# Varying an antibody Fv against the sulfur carrier protein ThiS

Target, ThiS from the FCB group: MQLIVNGQEQSVDDASTLLDLLIEMNFKAEQKGIAVAVNAEVIARAIWADMRLRNGDRVDIIHAVQGG

Starting Fv: VH: QVQLLESGGKLVKPGGSLRLSCAASGFVFRLYDMIWIRQAPGKGLEWISYINSNGGTAIYADSLMGRFTISRDNAKNSLYLQMNSLRTEDTAVYYCARAIGIYESDVLDGMRVDHWGQGTLVTVSS VL: DIVMTQSPLSLPVTPGEPASISCRSSQSLVNSDDYNVLEWYLQKPGQSPQLLIYLASTRASGVPDRFSGSGSGTDFTLKISRVEAEDAGVYYCMQGLQLPLTFGGGTKVEIK

Predicted structure:
């Protein structure tokens, strides 16, 4: 299936969960300093391993930055 | 959803052999470490074996004394446990489980066990 | 090996009342990232164990908020704020810091 990850197309296995995507991109399961949104909704870390991605999902990986 | 389904448990005689299988679905199996855990009837939980995601490292509980071999086939989304020289004390429900490694600079620094199969019963009796 | 000691062994509870289960490890469960690598599981009658809490205090997906984990180092507690009938079963703690993975002896929670 095809995803949009940080604005770029990426092909992934049809069985992919959000955690699968992150591990494939070399993030750790307990990666510090990031938040992840799917279709503009921030997804809690506890859900990453169980959230099945769907074709066309937009995934945004956001580094935690203080202030503005 | 993440699913793990063990099969192959049956009655065997002491000294016999048995191969267990675990079919994985709902996640990208090749990315995850896997473990076997067993539970003797009416007893607690005992870890017995670990295999890393690419199958390059396998580790066993000392109590197995080299009688069991863990393996995986990532193309078939399957985990296996070959059990040889079975003894009555090996009687248990065998669970496969998904492990999520905690890594510091590519060194395994802990793991979480987040999904368990339903178990398959192995009975070793004369 | 890290020895996990769990208490009580049996815990009869009236529905709606709180429950508390203790788990103690023979050595610290803190890893190099300051995580306490301690999990709690519930095994309901006739079922496989299911994850409730990981990293000592984080609820797993789908676990009701009446379950909470706390503690650090060697002393850990699972609390159920208001026990329901479906909470009956055997609770286990497990350390995931190192192999062999080791489990507490279990606490059987019974609904009176």
């Amino acid at each position: 299936m095809q995803l949009i990850v940080n604005g770029q197309e990426q092909s992934v296995d049809d069985a992919s969960t959000l955690l699968d995507l992150l591990i494939e991109m070399n993030f750790k399961a307990e990666q510090k300093g990031i938040a992840v949104a799917v279709n503009a909704e921030v997804i809690a870390r506890a859900i990453w391993a169980d959230m099945r991605l769907r074709n066309g999902d937009r995934v945004d990986i956001i580094h935690a930055v203080q202030g503005g | 959803q993440v699913q793990l389904l063990e099969s192959g448990g049956k009655l065997v005689k002491p000294g016999g052999s048995l191969r267990l299988s675990c079919a994985a679905s709902g996640f990208v199996f090749r990315l995850y470490d896997m473990i076997w855990i067993r539970q003797a009837p009416g007893k607690g939980l005992e870890w017995i074996s670990y295999i890393n995601s690419n199958g390059g490292t396998a580790i066993y509980a000392d109590s197995l004394m080299g009688r069991f071999t863990i393996s995986r086939d990532n193309a078939k989304n399957s985990l296996y446990l070959q059990m040889n020289s079975l003894r009555t004390e090996d009687t248990a429900v065998y669970y496969c489980a998904r492990a999520i490694g905690i890594y510091e600079s590519d060194v395994l620094d802990g793991m979480r066990v987040d999904h368990w199969g339903q178990g398959t019963l192995v009975t070793v009796s004369s | 090996d890290i020895v996990m000691t769990q208490s009580p062994l049996s815990l009869p509870v009236t529905p709606g009342e709180p429950a508390s289960i203790s788990c103690r490890s023979s050595q610290s469960l803190v890893n190099s990232d300051d995580y306490n690598v301690l999990e709690w599981y519930l095994q309901k009658p006739g079922q496989s164990p299911q994850l409730l809490i990981y990293l000592a205090s984080t609820r797993a997906s789908g676990v009701p908020d009446r379950f909470s984990g706390s503690g650090s180092g060697t002393d850990f507690t699972l609390k159920i704020s208001r026990v329901e009938a479906e909470d009956a079963g055997v609770y286990y703690c497990m350390q995931g810091l190192q192999l062999p993975l080791t489990f507490g002896g279990g606490t059987k929670v019974e609904i009176k």

The site includes helical target residues Leu19, Asp20, Ile23, Glu24 and Arg45 to Asp50, with neighbouring loops bearing Asp13, Lys28, Glu30, Lys32 and Arg52. Antibody residues are marked VH or VL and numbered sequentially along each chain.

All structures and binding outcomes here are computed, and none is measured. Each variant is built on and compared with the template, the best design so far.

## Variant 1

With VH Glu104→Ser, Ser105→Gly and Arg112→Tyr, the Fv is predicted to bind far less tightly than the template. No reliable pose emerges. In this loop, CDR-H3, the first two residues only graze target Lys28, whereas Arg112 forms a salt bridge with target Glu30. Losing that charge pair is a plausible cause.

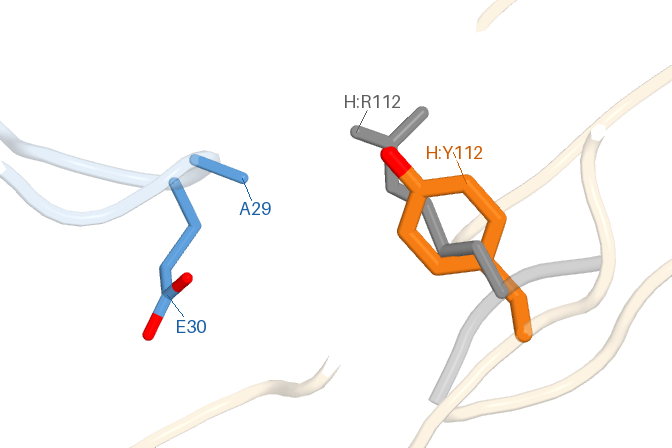
VH Arg112→Tyr near target Ala29 and Glu30, with the old side chain gray, the new one orange and the target blue. Only one of the repeated predictions is pictured each time, with dashes for its possible hydrogen bonds; the description keeps to bonds found in a majority of the models.

## Variant 2

Against the template, VH Arg98→Ile with VL Ser61→Phe is predicted to be much worse. Its placement is uncertain. Isoleucine cannot reproduce arginine's hydrogen bond to the backbone of target Ala49, and phenylalanine may crowd target Ala46, Ile47 and Asp50, which serine only brushes.

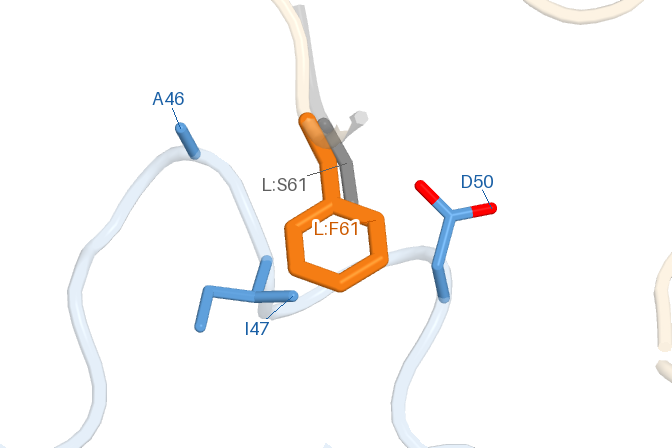
VL Ser61→Phe beside target Ala46, Ile47 and Asp50.

## Variant 3

Introducing VH Glu104→Asp and Ser105→Asp leaves predicted affinity about as it is. Both positions skim target Lys28 before and after, so the added negative charge finds no salt bridge. The template stays.

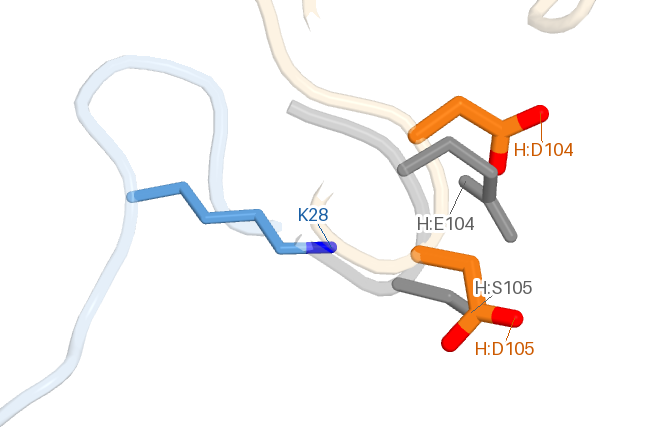
VH Glu104→Asp and Ser105→Asp near target Lys28.

## Variant 4

After VH Phe27→Ile, VL Asp33→Ala and VL Ser61→Gly, computed affinity turns out lower. The pose is unresolved. VH Phe27 and VL Ser61 have only marginal contacts, and VL Asp33 makes a backbone hydrogen bond with target Lys32, so the contacts offer no clear explanation.

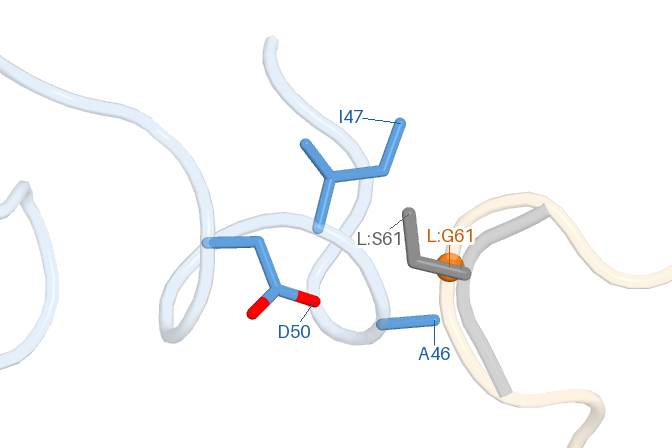
VL Ser61→Gly beside target Ala46, Ile47 and Asp50.

## Variant 5

The variant carrying VH Arg98→Tyr, VH Tyr103→Glu and VL Tyr35→Lys is expected to bind far more weakly. It cannot be placed reliably. The original residues hydrogen-bond with target Ala49, Lys28 and Glu30, respectively. VL Tyr35 also lies against target Lys32, which might repel an incoming lysine.

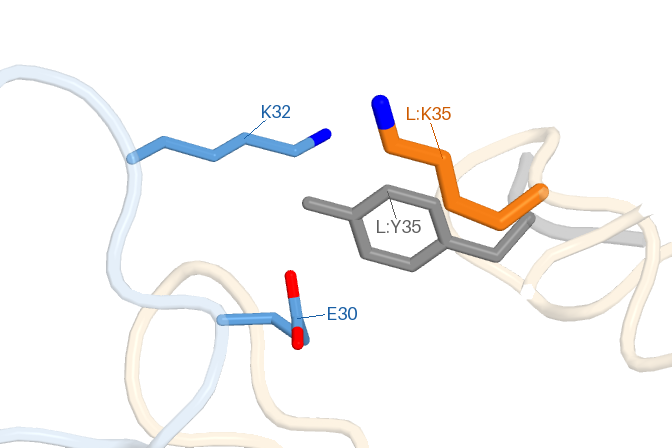
VL Tyr35→Lys, overlaid on the template's pose, near target Glu30 and Lys32.

## Variant 6

VH Val28→Lys, VH Arg112→Trp and VL Tyr35→Phe together give a much poorer binding prediction. No dependable complex results. VH Val28 normally nestles against target Asp13, Ser16 and Asp20. The other mutations remove the charge and hydroxyl that engage target Glu30, perhaps leaving it without polar partners.

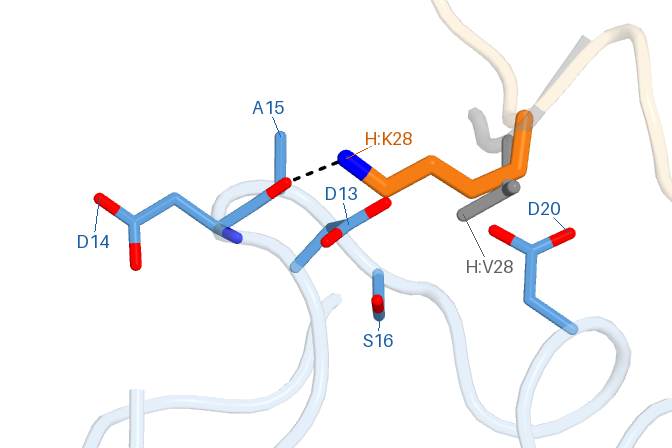
VH Val28→Lys near target Asp13, Ser16 and Asp20.

## Variant 7

Combining VH Gly26→Tyr, Val28→Pro and Tyr103→Leu weakens predicted affinity. The model settles on no clear pose. Proline lacks an amide hydrogen and could disrupt the backbone hydrogen bond between VH Val28 and target Asp20, although the other mutations may contribute.

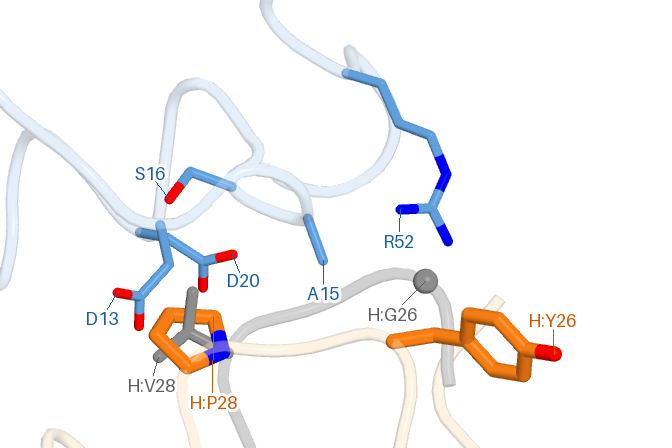
VH Val28→Pro and Gly26→Tyr near target Asp13, Ala15, Asp20 and Arg52.

## Variant 8

With VH Phe27→Tyr, Ile100→Phe and His115→Tyr, modelled affinity falls sharply. The binding geometry is uncertain. VH Ile100 lightly touches target Leu19, Ala29 and Ala49, where a ring may not fit, and replacing VH His115 endangers its hydrogen bond to target Asp50.

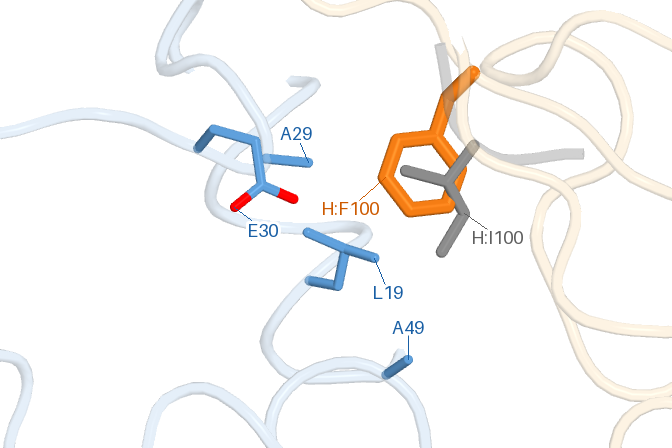
VH Ile100→Phe among target Leu19, Ala29, Glu30 and Ala49.

## Variant 9

The VH Tyr103→Phe, His115→Lys variant is predicted to bind more tightly than the template. Phenylalanine rests against target Lys28, replacing a backbone hydrogen bond, while lysine turns the hydrogen bond with target Asp50 into a salt bridge. Both make chemical sense, since a ring suits a lysine's hydrocarbon stem and an amine suits a carboxylate, but their contributions are not separated. This becomes the template.

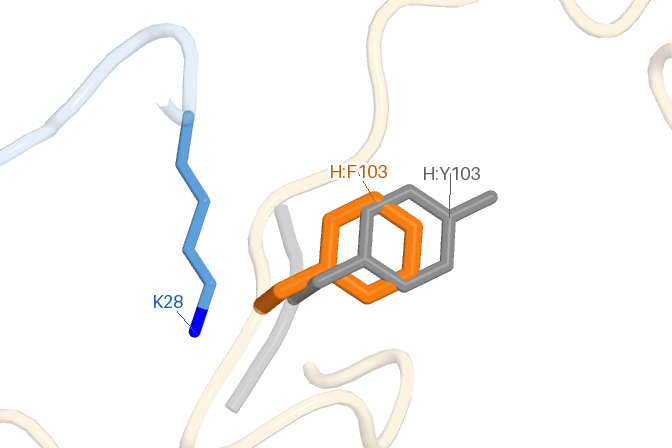
VH Tyr103→Phe beside target Lys28.

## Variant 10

Against the new template, VH Gly26→Ile, VH Asp114→Trp and VL Leu55→His are predicted to be far worse. No convincing pose is found. Tryptophan adds considerable bulk near target Ala49, and histidine alters VL Leu55's packing against target Glu30. Either might disturb the fit.

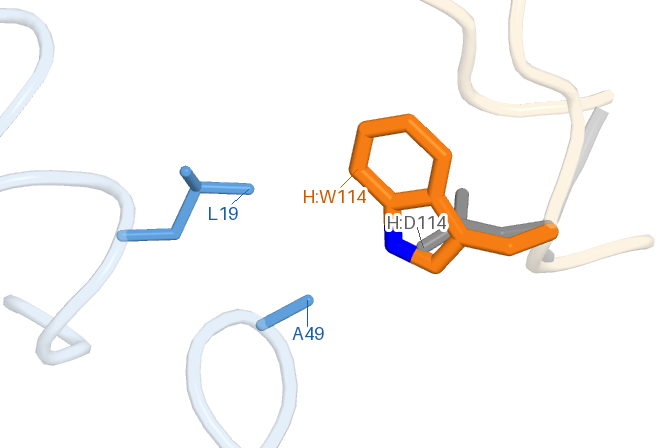
VH Asp114→Trp near target Leu19 and Ala49.

## Variant 11

Pairing VH Val28→Lys with VL Tyr35→Phe lowers predicted affinity. Lysine gains salt bridges to target Asp13 and Glu24 but stops packing against target Ser16, while phenylalanine preserves contact with target Glu30. Elsewhere, VH Tyr32 and Arg98 gain hydrogen bonds, but VL Asp33 loses a salt bridge to target Lys32 and VH Asp114 approaches the like-charged target Asp50. New charge pairs need not outweigh such costs.

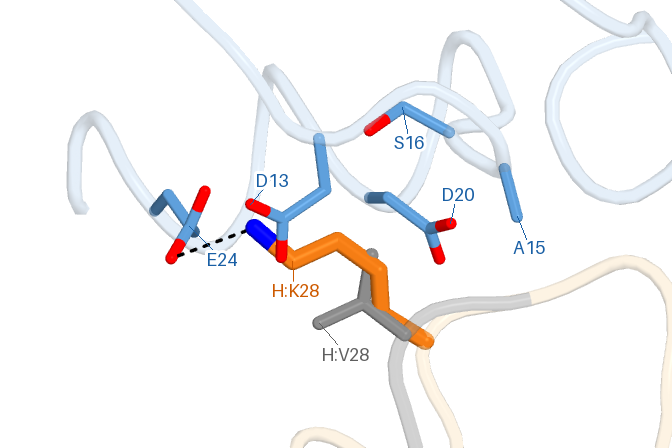
VH Val28→Lys near target Asp13, Ser16, Asp20 and Glu24.

## Variant 12

Following VH Gly26→Asp, Phe27→Tyr and Glu104→Ser, computed affinity turns out higher. VH Asp26 reaches target Arg52 in a salt bridge, plausibly the main benefit, since Tyr27 remains peripheral and Ser104 has no persistent contact. VH Tyr32 also gains a hydrogen bond to the backbone of target Asp20, and VL Tyr35 packs against target Lys32. All three mutations are carried forward.

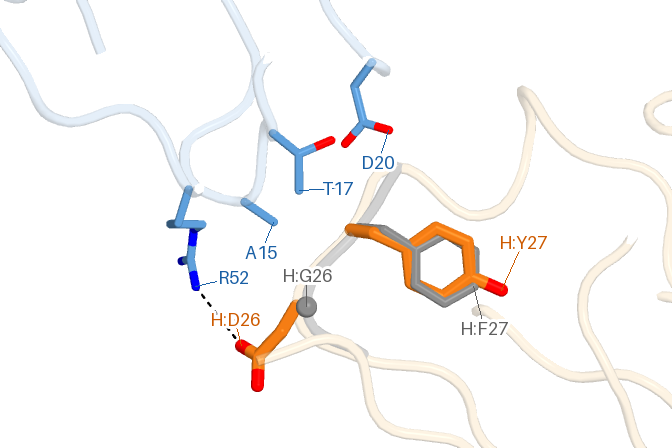
VH Gly26→Asp and Phe27→Tyr near target Ala15, Thr17, Asp20 and Arg52.

## Variant 13

Adding VH Gly101→Asp, VH Ser105→Gly and VL Asp34→Gly is expected to tighten binding. None of these positions previously held a steady contact. Now VH Gly105 makes a backbone hydrogen bond with target Lys28, VH Asp101 grazes target Ala29, and VH Ile100 settles against target Leu19; VL Gly34 stays uninvolved. Glycine's flexibility may help the loop adjust. This new template contains two mutations from variant 1, strengthening the suspicion that VH Arg112→Tyr caused that loss.

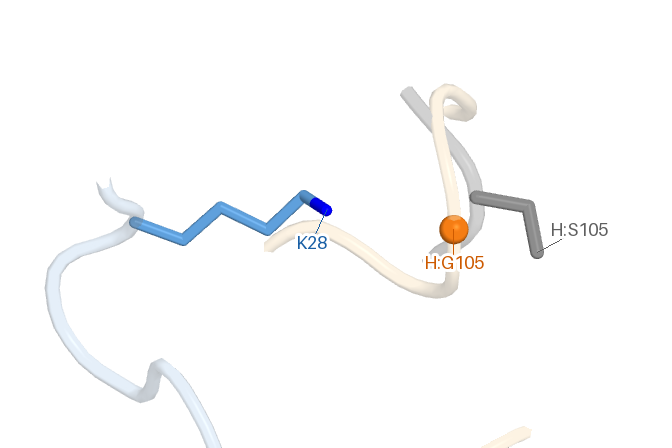
VH Ser105→Gly beside target Lys28.

## Variant 14

VH Arg30→Glu, VH Leu31→Val and VL Tyr54→Gln give a far worse affinity prediction. The complex cannot be modelled with confidence. Glutamate would put like charges where arginine pairs with target Glu24. Valine shortens the side chain covering target Asp20 and Ile23, and glutamine removes a framework ring lying on target Ala46.

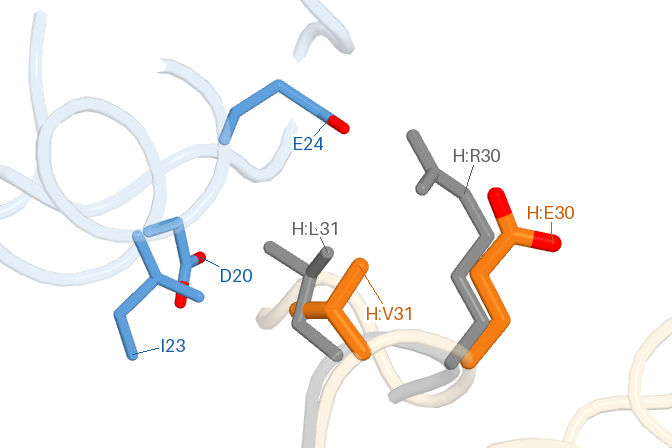
VH Leu31→Val and Arg30→Glu, overlaid on the template's pose, near target Asp20, Ile23 and Glu24.

## Variant 15

Introducing VH Tyr27→Arg and Tyr32→Phe greatly weakens predicted affinity. The pose is left undetermined. VH Tyr32 packs against target Leu19, Asp20 and Ile23 and hydrogen-bonds to Asp20's side chain and backbone. Phenylalanine keeps the ring but lacks the hydroxyl, a likely cost, though the arginine may also matter.

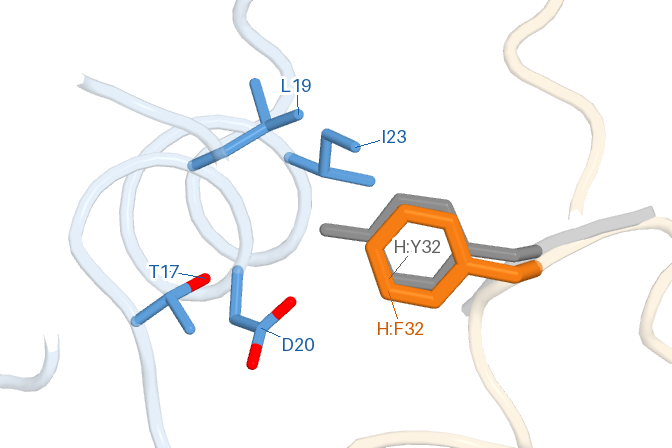
VH Tyr32→Phe, overlaid on the template's pose, near target Leu19, Asp20 and Ile23.

## Variant 16

With VH Tyr32→Ser, VH Ile100→Met and VL Tyr35→Ile, computed affinity turns out much lower. No trustworthy placement emerges. Serine has a hydroxyl but lacks tyrosine's reach and packing surface. The other mutations alter the side chains resting on target Leu19 and Glu30, so the loss may be shared.

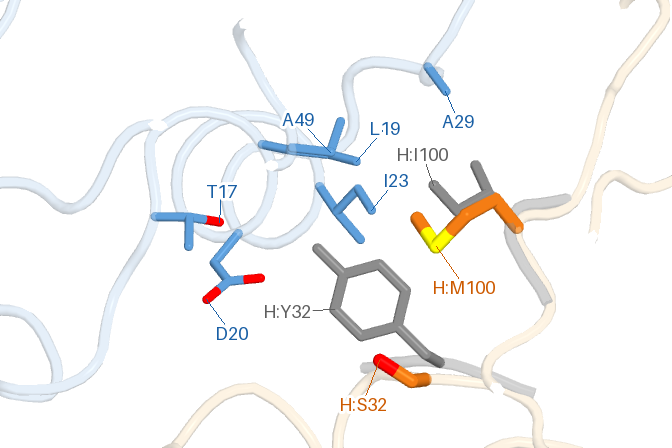
VH Tyr32→Ser and Ile100→Met, overlaid on the template's pose, near target Leu19, Asp20, Ile23 and Ala29.

## Variant 17

The VL Asp33→Phe, Tyr35→Trp, Arg59→Tyr variant is expected to bind far less tightly than the template. Tryptophan spreads from target Glu30 onto Lys32, but VL Phe33 loses aspartate's slight contact with that lysine, and VL Tyr59, like the arginine, only brushes target Ala46. Meanwhile VH Ile100 and VL Ser61 lose their packing on target Leu19 and Ile47, respectively. The local gain apparently comes at the expense of the wider fit.

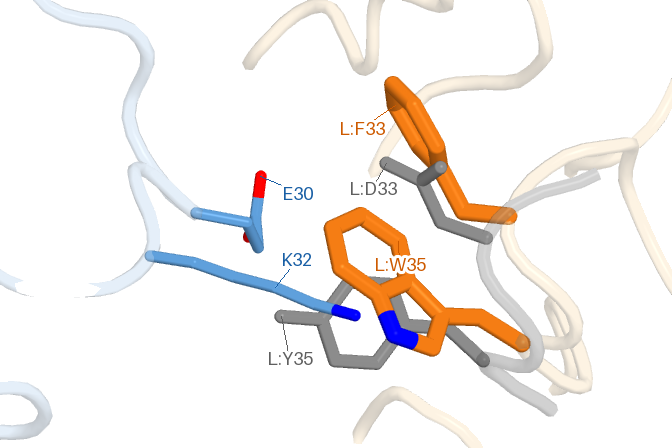
VL Tyr35→Trp and Asp33→Phe near target Glu30 and Lys32.

## The resulting design

The best design is variant 13: VH: QVQLLESGGKLVKPGGSLRLSCAASDYVFRLYDMIWIRQAPGKGLEWISYINSNGGTAIYADSLMGRFTISRDNAKNSLYLQMNSLRTEDTAVYYCARAIDIFSGDVLDGMRVDKWGQGTLVTVSS VL: DIVMTQSPLSLPVTPGEPASISCRSSQSLVNSDGYNVLEWYLQKPGQSPQLLIYLASTRASGVPDRFSGSGSGTDFTLKISRVEAEDAGVYYCMQGLQLPLTFGGGTKVEIK

It carries VH Gly26→Asp, Phe27→Tyr, Gly101→Asp, Tyr103→Phe, Glu104→Ser, Ser105→Gly and His115→Lys, plus VL Asp34→Gly. It is predicted to bind far better than the starting Fv, with moderate confidence in the modelled interface.

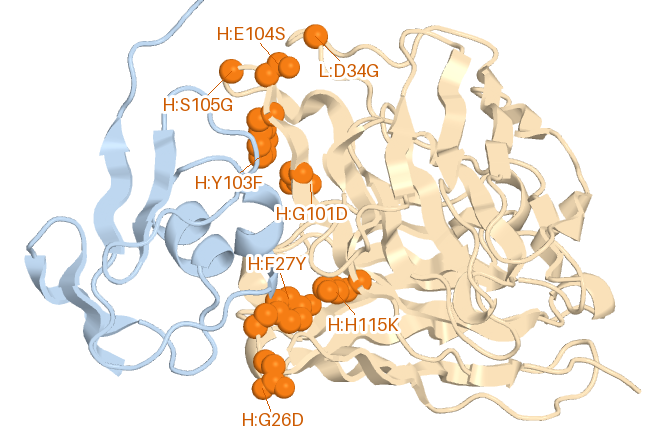
The final complex, with the target pale blue, the Fv pale orange and side chains that differ from the start as orange spheres.

## What the predictions favor

Because mutations come in groups, preferences at single positions are inferences. The predictions favor close packing around target Leu19, Asp20 and Ile23, supplied by aliphatic VH Val28, Leu31 and Ile100 and by VH Tyr32, whose ring and hydroxyl both seem useful.

Around this patch they favor complementary charges: basic VH Arg30, Arg112 and Lys115 opposite target Glu24, Glu30 and Asp50, and acidic VH Asp26 opposite target Arg52. Target Lys28 suits the ring of VH Phe103 and the backbone of VH Gly105. VL Tyr35 and Leu55 cover target Glu30, while VL Tyr54 and the small VL Ser61 meet the helix at target Ala46 and Ile47.

The predictions argue against removing or reversing those charges, replacing VH Tyr32, Arg98 or VL Tyr35, and adding bulk at VH Ile100, VH Asp114 or VL Ser61. They also discourage gaining a new contact at the cost of established ones.